# Editing a nanobody against a DUF448 domain protein

The target is a DUF448 domain-containing protein from Brevibacterium paucivorans, possibly a single domain of it: MCVGCRKVEPTSKLSRFVSVQGSLTADTQRTLPGRGMWIHPTQACWKTARKKNAFARALRVRNLEVPDLPITESS

The starting binder is a nanobody: QVQLVESGGGLVQPGGRLRLSCAASGFTLGNAYVQWYRQSPGTERELVAAIWVPVGLTDYGDSVKGRFTISRDNAKTTVYLEMNSLKPEDTATYYCSARRLGVPYWGRGTQVTVSS

In silico complex, binder last:
Amino acid sequence: MCVGCRKVEPTSKLSRFVSVQGSLTADTQRTLPGRGMWIHPTQACWKTARKKNAFARALRVRNLEVPDLPITESS
Amino acid sequence: QVQLVESGGGLVQPGGRLRLSCAASGFTLGNAYVQWYRQSPGTERELVAAIWVPVGLTDYGDSVKGRFTISRDNAKTTVYLEMNSLKPEDTATYYCSARRLGVPYWGRGTQVTVSS
């Protein structure tokens, strides 16, 4: 399930991300340990997930550094 | 030695085009989130464009959307910022930064000047 739009998709259509040293990290080889989250690699899904703070919640971490988007610092 | 090196800046006329490069030395950008920033004297730093290199997801600031394009090379060692339809307002020092596996990297910047 994409954490942005919540649609159930085959993992081939989604990108896996994990937390590494407290930072959101892409895991394209699907080799990094720990809990992962899955999301469409689209601006729309990223903006939605960021606005809802879905990354830290999906990864079940208290602190997660998520990179800023160029056009949105807050909503 | 691990570092980011910007290049491609210069003086250009309004309406002109430049392509900036952000090259990784001593590492690859294969898992990186790369951002271009710019700053003019007397202004705050502006986030211009960003790319998740592994997946190709990009985003742009409103002031440059439609004019600038961020991309990556196939080897994922260099990220580009293609700047078209340049305006005097685009004059700034342009910096790239990368975060890879939780580790941040910064470049020193390259100057872009748009003036007739």
């Amino acid at each position: 399930m994409c954490v942005g739009c919540r649609k159930v998709e085959p993992t081939s259509k989604l990108s896996r991300f994990v937390s590494v040293q407290g930072s959101l990290t892409a895991d394209t080889q699907r080799t990094l340990p720990g809990r992962g989250m899955w999301i469409h690699p689209t601006q729309a899904c990223w903006k939605t997930a960021r606005k809802k703070n879905a990354f830290a919640r999906a990864l079940r971490v208290r602190n997660l550094e998520v990179p800023d988007l160029p056009i949105t610092e807050s909503s | 030695q691990v570092q980011l090196v910007e290049s491609g800046g210069g003086l250009v006329q309004p309406g002109g085009r430049l392509r900036l490069s952000c090259a990784a030395s001593g590492f690859t950008l294969g898992n990186a989130y790369v951002q271009w920033y710019r700053q003019s004297p007397g202004t705050e730093r502006e986030l211009v464009a960003a790319i998740w290199v592994p997946v190709g997801l990009t985003d742009y600031g409103d002031s440059v959307k439609g004019r600038f394009t961020i991309s990556r090379d196939n080897a994922k060692t260099t990220v580009y910022l293609e700047m078209n339809s340049l305006k005097p307002e685009d004059t700034a020092t342009y910096y790239c930064s990368a975060r890879r596996l939780g580790v941040p990297y910064w470049g020193r910047g390259t100057q872009v000047t748009v003036s007739s």

The target site includes strand residues Ser15, Phe17, Val20 and Ser23 to Ala26, helix residues Gln43 and Trp46, and loop residues Gln21, Thr28, Pro41, Thr42, Glu65 and Pro67 to Glu73. Both chains are numbered sequentially, with no antibody numbering scheme.

Every structure and binding outcome here is computed, and none is measured. Each step edits the running best, initially the starting design, which has no reliably modelled position on the target.

## Step 1: D59L

How would binding shift if the binder took on D59L?

Prediction: It would probably strengthen. The binder now settles into a defined pose, with Leu59 in CDR2 against the target's Gln43, Trp46, Pro70 and Ile71. This largely nonpolar patch plausibly suits leucine better than aspartate, whose charge is costly to bury. D59L enters the running best.

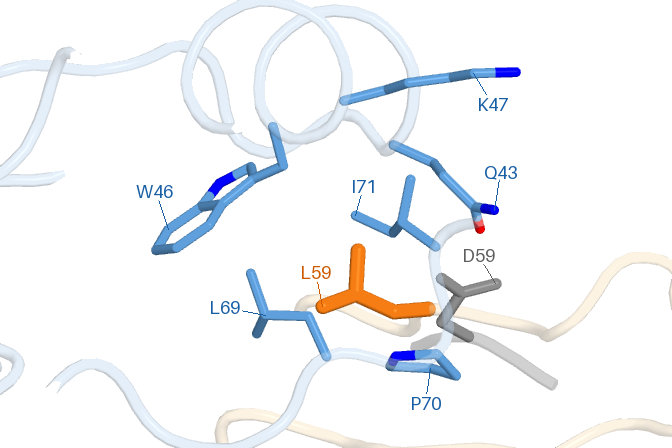
D59L near the target's Gln43, Trp46, Pro70 and Ile71, with the old side chain gray, the new one orange and target residues blue. Each close-up shows one of several predicted models, with close polar atoms joined by dashes; some don't hold up in repeat predictions, and the text doesn't count them.

## Step 2: L59D and L101G

What's the effect of L59D and L101G on binding?

Prediction: Negative, and strongly so. No dependable pose remains. The binder gives up Leu59's nonpolar contacts and the light touch of CDR3's Leu101 on the target's Val20. Undoing step 1 could explain this alone, so glycine's share is unknown.

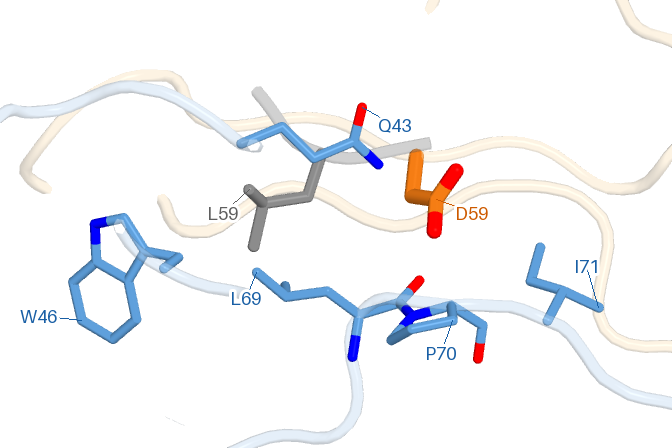
L59D beside the target's Gln43, Trp46, Pro70 and Ile71.

## Step 3: W52L

Would W52L help or hurt the interaction?

Prediction: Hurt, badly. Trp52 in CDR2 lies against the target's Phe17, Leu24, Trp46 and Pro67, and with leucine the binder cannot be placed with confidence. Being hydrophobic is apparently not enough, and the broad indole ring may be needed to span these residues.

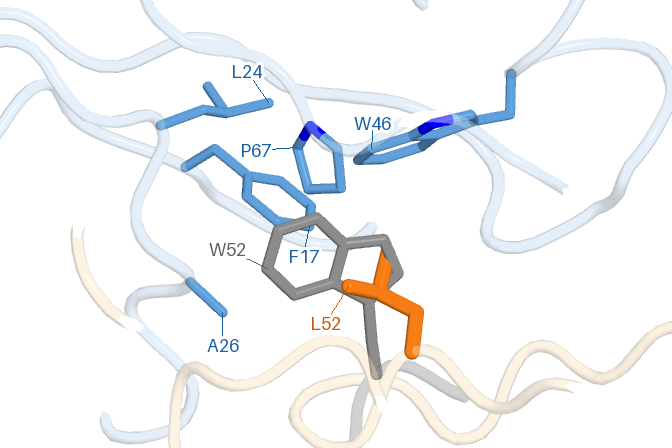
W52L among the target's Phe17, Leu24, Trp46 and Pro67.

## Step 4: L101M

If L101M were adopted, would it be worth keeping for binding purposes?

Prediction: Not especially; binding barely changes. The binder's flexible Met101 rests more fully on the target's Val20 than leucine does, but the added contact brings no clear benefit. Leu101 stays.

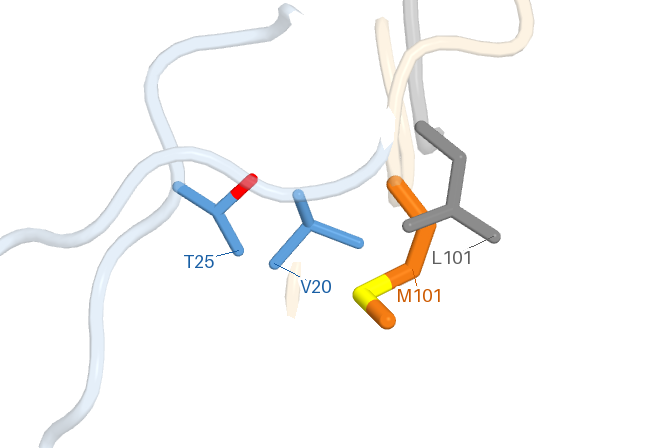
L101M near the target's Val20 and Thr25.

## Step 5: P54A and V55I

Would the variant with P54A and V55I hurt the binder's grip?

Prediction: No, it would improve it. In CDR2, Pro54 sits against the target's Ala26, whereas Ala54 only grazes Ala26 and Thr28. Val55 meets the target's Thr28, while the larger Ile55 reaches Ser15 and Phe17.

The binder's framework Asp62 also gains a backbone-to-backbone hydrogen bond with the target's Ile71, contact with Thr72 and a hydrogen bond to the Glu73 backbone. The binder's Tyr33 and Ala50 lose their packing with the target's Leu69 and Pro70, respectively. Removing proline may let the loop seat isoleucine against the phenyl ring, but neither edit is tested alone. Both are carried forward.

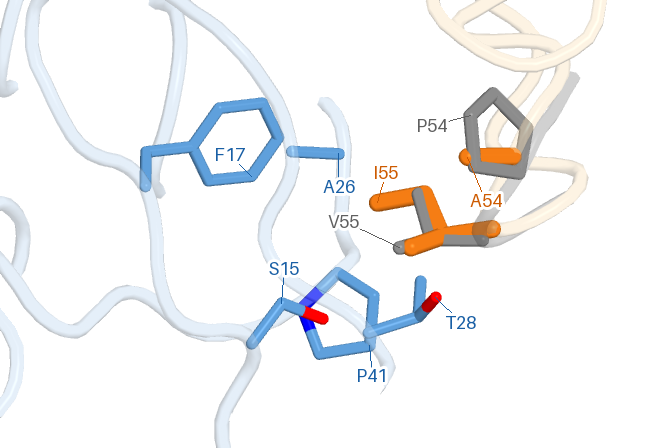
P54A and V55I near the target's Ser15, Phe17, Ala26 and Thr28.

## Step 6: Y33N and L101W

Would Y33N and L101W tighten or loosen the grip?

Prediction: Loosen it greatly. The model no longer finds a convincing pose. Tyr33 in CDR1 covers the target's Pro67 and hydrogen-bonds to the Asp68 backbone, a combination asparagine is probably too small to supply. Tryptophan might also crowd the target's Val20, Gln21 and Thr25, which Leu101 only skims. Either edit could be responsible.

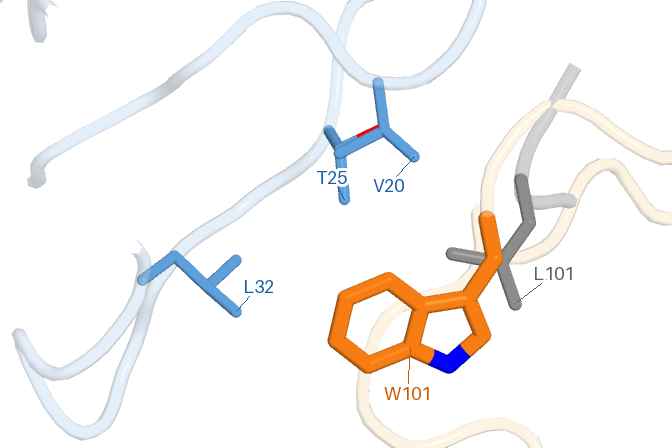
L101W near the target's Val20, Thr25 and Leu32.

## Step 7: G102T

How would binding shift with G102T?

Prediction: It would likely weaken. In CDR3, Gly102 lightly touches the target's Val20 and Ser23, and threonine makes similarly faint contact with Gln21, Ser23 and Glu65. Farther off, some packing appears at the target's Thr28 and Pro70, but the binder's Ile55 leaves Ser15 and its Asp62 leaves Ile71 and Thr72. A branched residue may restrict the loop enough to reseat the binder. Gly102 stays.

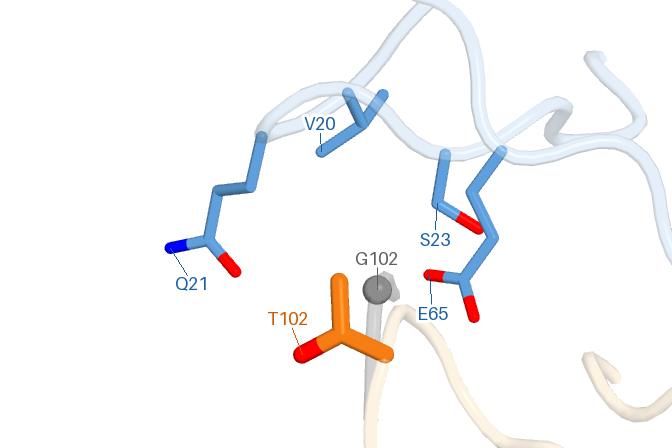
G102T near the target's Val20, Gln21, Ser23 and Glu65.

## Step 8: Y33E and L59G

What's the effect of Y33E and L59G on binding?

Prediction: Strongly negative. The binder's Glu33 still meets the target's Pro67 but lacks tyrosine's bond to the Asp68 backbone, and it brings negative charge near that aspartate. Gly59 has no side chain to replace leucine against the target's Gln43 and Pro70. Two framework hydrogen bonds also go, from Tyr37 to the target's Asp68 and from the Tyr60 backbone to Gln43. New contacts with the target's Ala26 and Pro41 do not compensate.

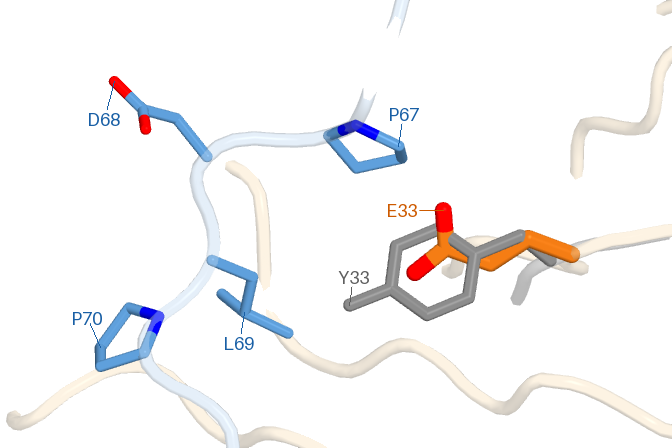
Y33E beside the target's Pro67, Asp68, Leu69 and Pro70.

## Step 9: I55Q and L59Y

Would I55Q and L59Y help or hurt?

Prediction: Hurt, by a wide margin. The binder's Gln55 keeps the target's Phe17 and trades Ser15 for Pro41, while Tyr59 leaves Gln43 and Pro70 and only brushes Asp68. The pose moves, breaking the backbone bonds from the binder's Tyr60 to Gln43 and from its Asp62 to Ile71. Tyrosine may be too bulky for leucine's place, though the polar glutamine could contribute.

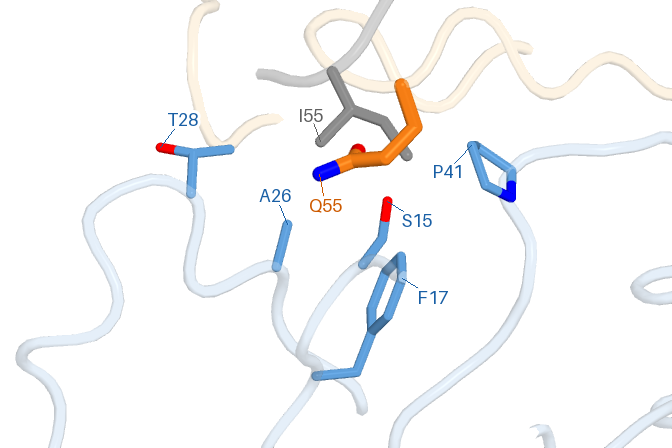
I55Q near the target's Ser15, Phe17 and Pro41.

## Step 10: A50G and L59H

Would A50G and L59H be worth keeping?

Prediction: No, binding declines with them. In CDR2, Gly50 loses alanine's faint contact with the target's Pro70. His59 meets the target's Leu69 and Pro70 but not Gln43, which also loses its bond to the binder's Tyr60. A flat, polar ring may fit here less well than leucine, but the two edits' effects cannot be separated.

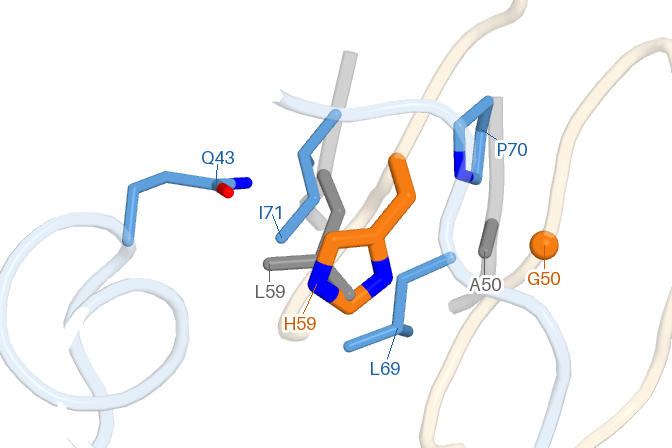
A50G and L59H near the target's Gln43, Leu69 and Pro70.

## Step 11: W52L and L59H

Would the variant with W52L and L59H hurt the grip?

Prediction: Yes, it would weaken binding severely. The binder's placement becomes uncertain once Trp52 no longer covers the target's Phe17, Leu24, Trp46 and Pro67, and Leu59 no longer meets Gln43 and Pro70. Since W52L alone does this in step 3, losing the indole is probably sufficient.

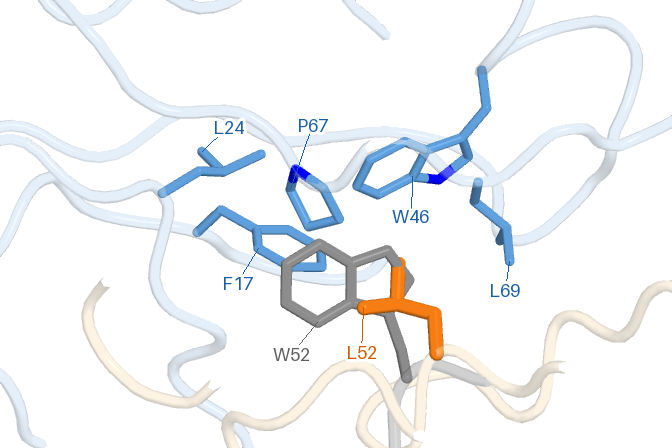
W52L among the target's Phe17, Leu24, Trp46, Pro67 and Leu69.

## Step 12: N31Y and L59N

Would N31Y and L59N tighten or loosen the grip?

Prediction: Loosen it markedly. In CDR1, Asn31 only skims the target's Ala26, while Tyr31 settles against Thr25 and Leu32. However, the binder's Asn59 meets the target's Leu69 instead of Gln43 and Pro70. The framework's Tyr37 and Leu47 lose the target's Asp68, and its Tyr60 loses the bond to Gln43. Whatever tyrosine adds seems outweighed by these losses.

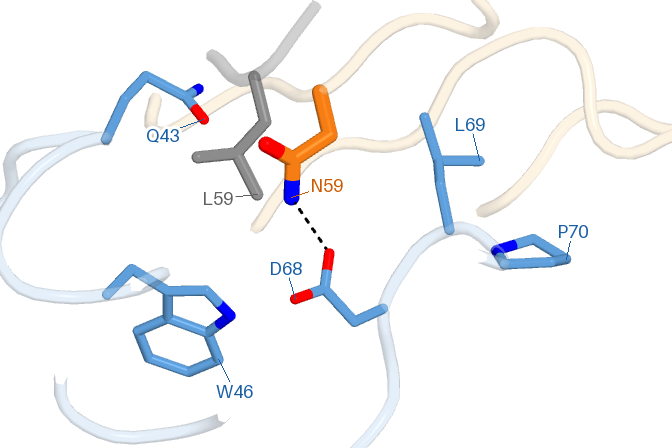
L59N near the target's Gln43, Asp68, Leu69 and Pro70.

## Step 13: I55V and L59D

How would binding shift with I55V and L59D?

Prediction: It would likely weaken sharply. Both edits restore starting residues. The shorter Val55 loses the target's Phe17 and only grazes Ser15, Thr28 and Pro41. Asp59 puts a charge against the target's nonpolar Leu69 and Pro70, probably a poor match, and the binder's Tyr37, Tyr60 and Asp62 each lose a hydrogen bond. As in steps 10 and 12, the binder's Trp52 gains the target's Thr25 and Ala26, so extra contact need not mean a better design.

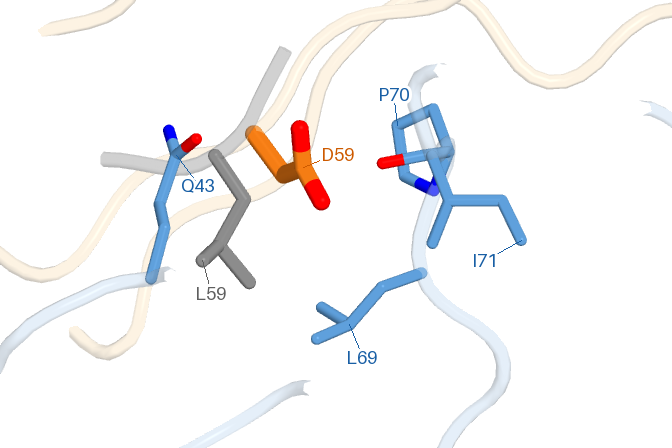
L59D near the target's Gln43, Leu69, Pro70 and Ile71.

## Step 14: R99V and P104R

What's the effect of R99V and P104R on binding?

Prediction: Positive. In CDR3, Arg99 forms a salt bridge with the target's Glu65, while Pro104 has no consistent contact. After the edits, Arg104 takes over the bridge and Val99 lightly touches the target's Ser23 and Glu65. The binder's Gly102 gains a backbone hydrogen bond to Ser23. Moving the charge may let the loop sit better while keeping the ion pair, though neither edit can be credited alone. Both join the running best.

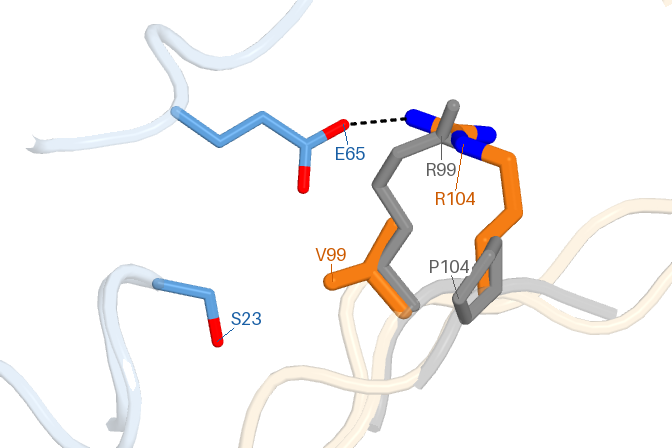
R99V and P104R beside the target's Ser23 and Glu65.

## Step 15: L59I

Would L59I help or hurt?

Prediction: Hurt, considerably. The binder's Ile59 meets the same target residues as leucine, Gln43 and Pro70, so the contacts do not explain the drop. The two are isomers, which suggests that branching next to the backbone fits poorly here. Leu59 stays.

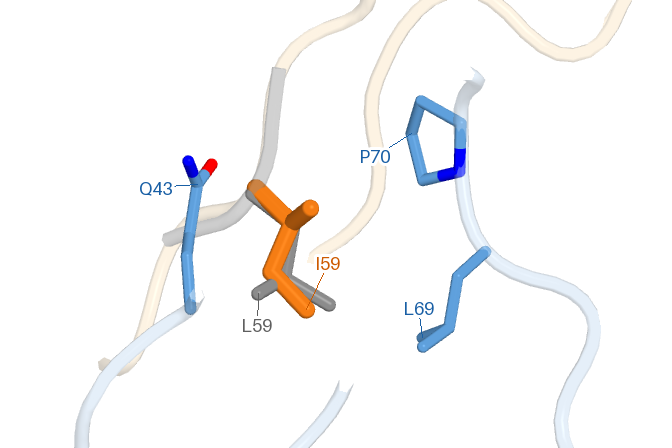
L59I near the target's Gln43, Leu69 and Pro70.

## Step 16: Y33R and A54H

If Y33R and A54H were adopted, would they be worth keeping?

Prediction: No, binding declines steeply. The binder's Arg33 keeps the target's Pro67 but exchanges tyrosine's hold on Asp68 for a salt bridge with Glu65 and a hydrogen bond to the Leu24 backbone. His54 presses on the target's Thr28, which alanine only brushes. The binder shifts, and its Tyr37 and Leu47 also lose Asp68. The new polar contacts seem not to repay that displacement, which either larger or longer side chain could cause.

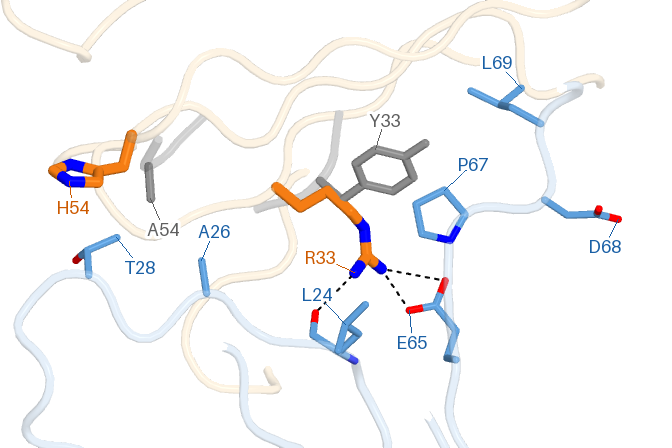
Y33R and A54H near the target's Leu24, Thr28, Glu65, Pro67 and Asp68.

## Step 17: N31S and Y33I

Would the variant with N31S and Y33I hurt the grip?

Prediction: Yes, it would weaken binding greatly. The binder's Ser31 loses asparagine's slight contact with the target's Thr25. Ile33 retains the target's Pro67, but its side chain cannot hydrogen-bond to the Asp68 backbone. Although the binder's Gln35 picks up such a bond, its Asp62 lets go of the target's Ile71, Thr72 and Glu73. Tyrosine's loss is the likelier cause, but it is not isolated.

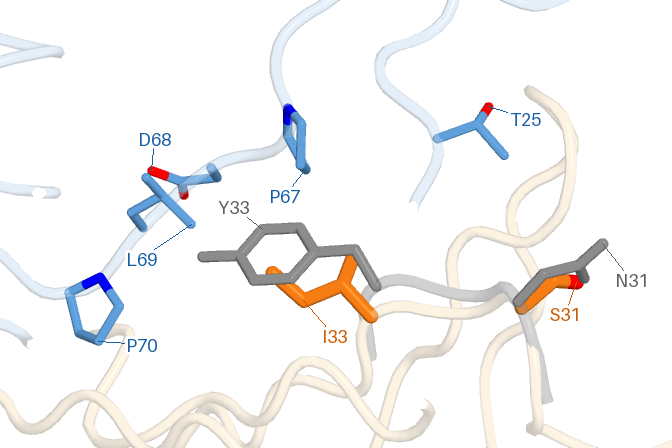
N31S and Y33I near the target's Thr25, Pro67 and Asp68.

## What this target wants

The best design overall comes from step 14 and carries P54A, V55I, D59L, R99V and P104R. It is predicted to bind far better than the start, with moderate confidence in the modelled interface.

Its sequence is: QVQLVESGGGLVQPGGRLRLSCAASGFTLGNAYVQWYRQSPGTERELVAAIWVAIGLTLYGDSVKGRFTISRDNAKTTVYLEMNSLKPEDTATYYCSAVRLGVRYWGRGTQVTVSS

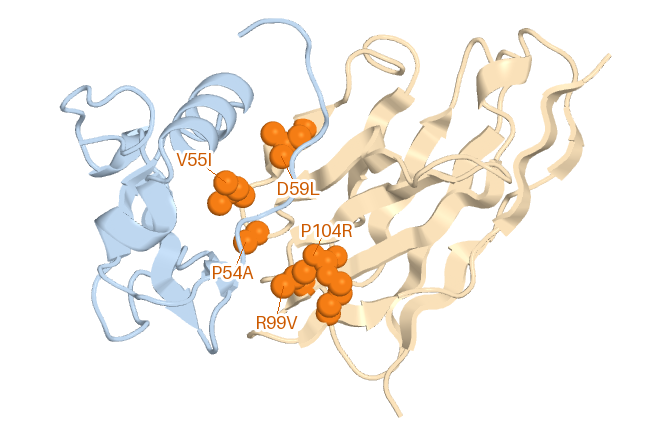
The final complex, with the target pale blue, the binder pale orange and side chains that differ from the start as orange spheres.

The predictions favor a hydrophobic CDR2 with specific shapes. Single edits give the clearest support to the large aromatic Trp52, against the target's Phe17, Leu24 and Trp46, and to Leu59, against Gln43 and Pro70. Ile55, introduced with Ala54, covers the target's Ser15 and Phe17, while the binder's Leu57 meets Pro41, Thr42 and Trp46.

Along the target's Pro67 to Glu73 loop, they favor Tyr33, with both a ring and a hydroxyl, although it is only ever replaced alongside another edit. The framework's Tyr37, Leu47 and Asp62 hold the same loop, and its Tyr60 backbone bonds to the target's Gln43. In CDR3, the predictions favor Arg104 with Val99, keeping a positive charge at the target's Glu65, along with glycine at 102 and leucine or methionine at 101.

They argue against shrinking Trp52 to leucine, putting threonine at 102, replacing Tyr33 or Leu59, and gaining peripheral contacts at the cost of the framework's hydrogen bonds.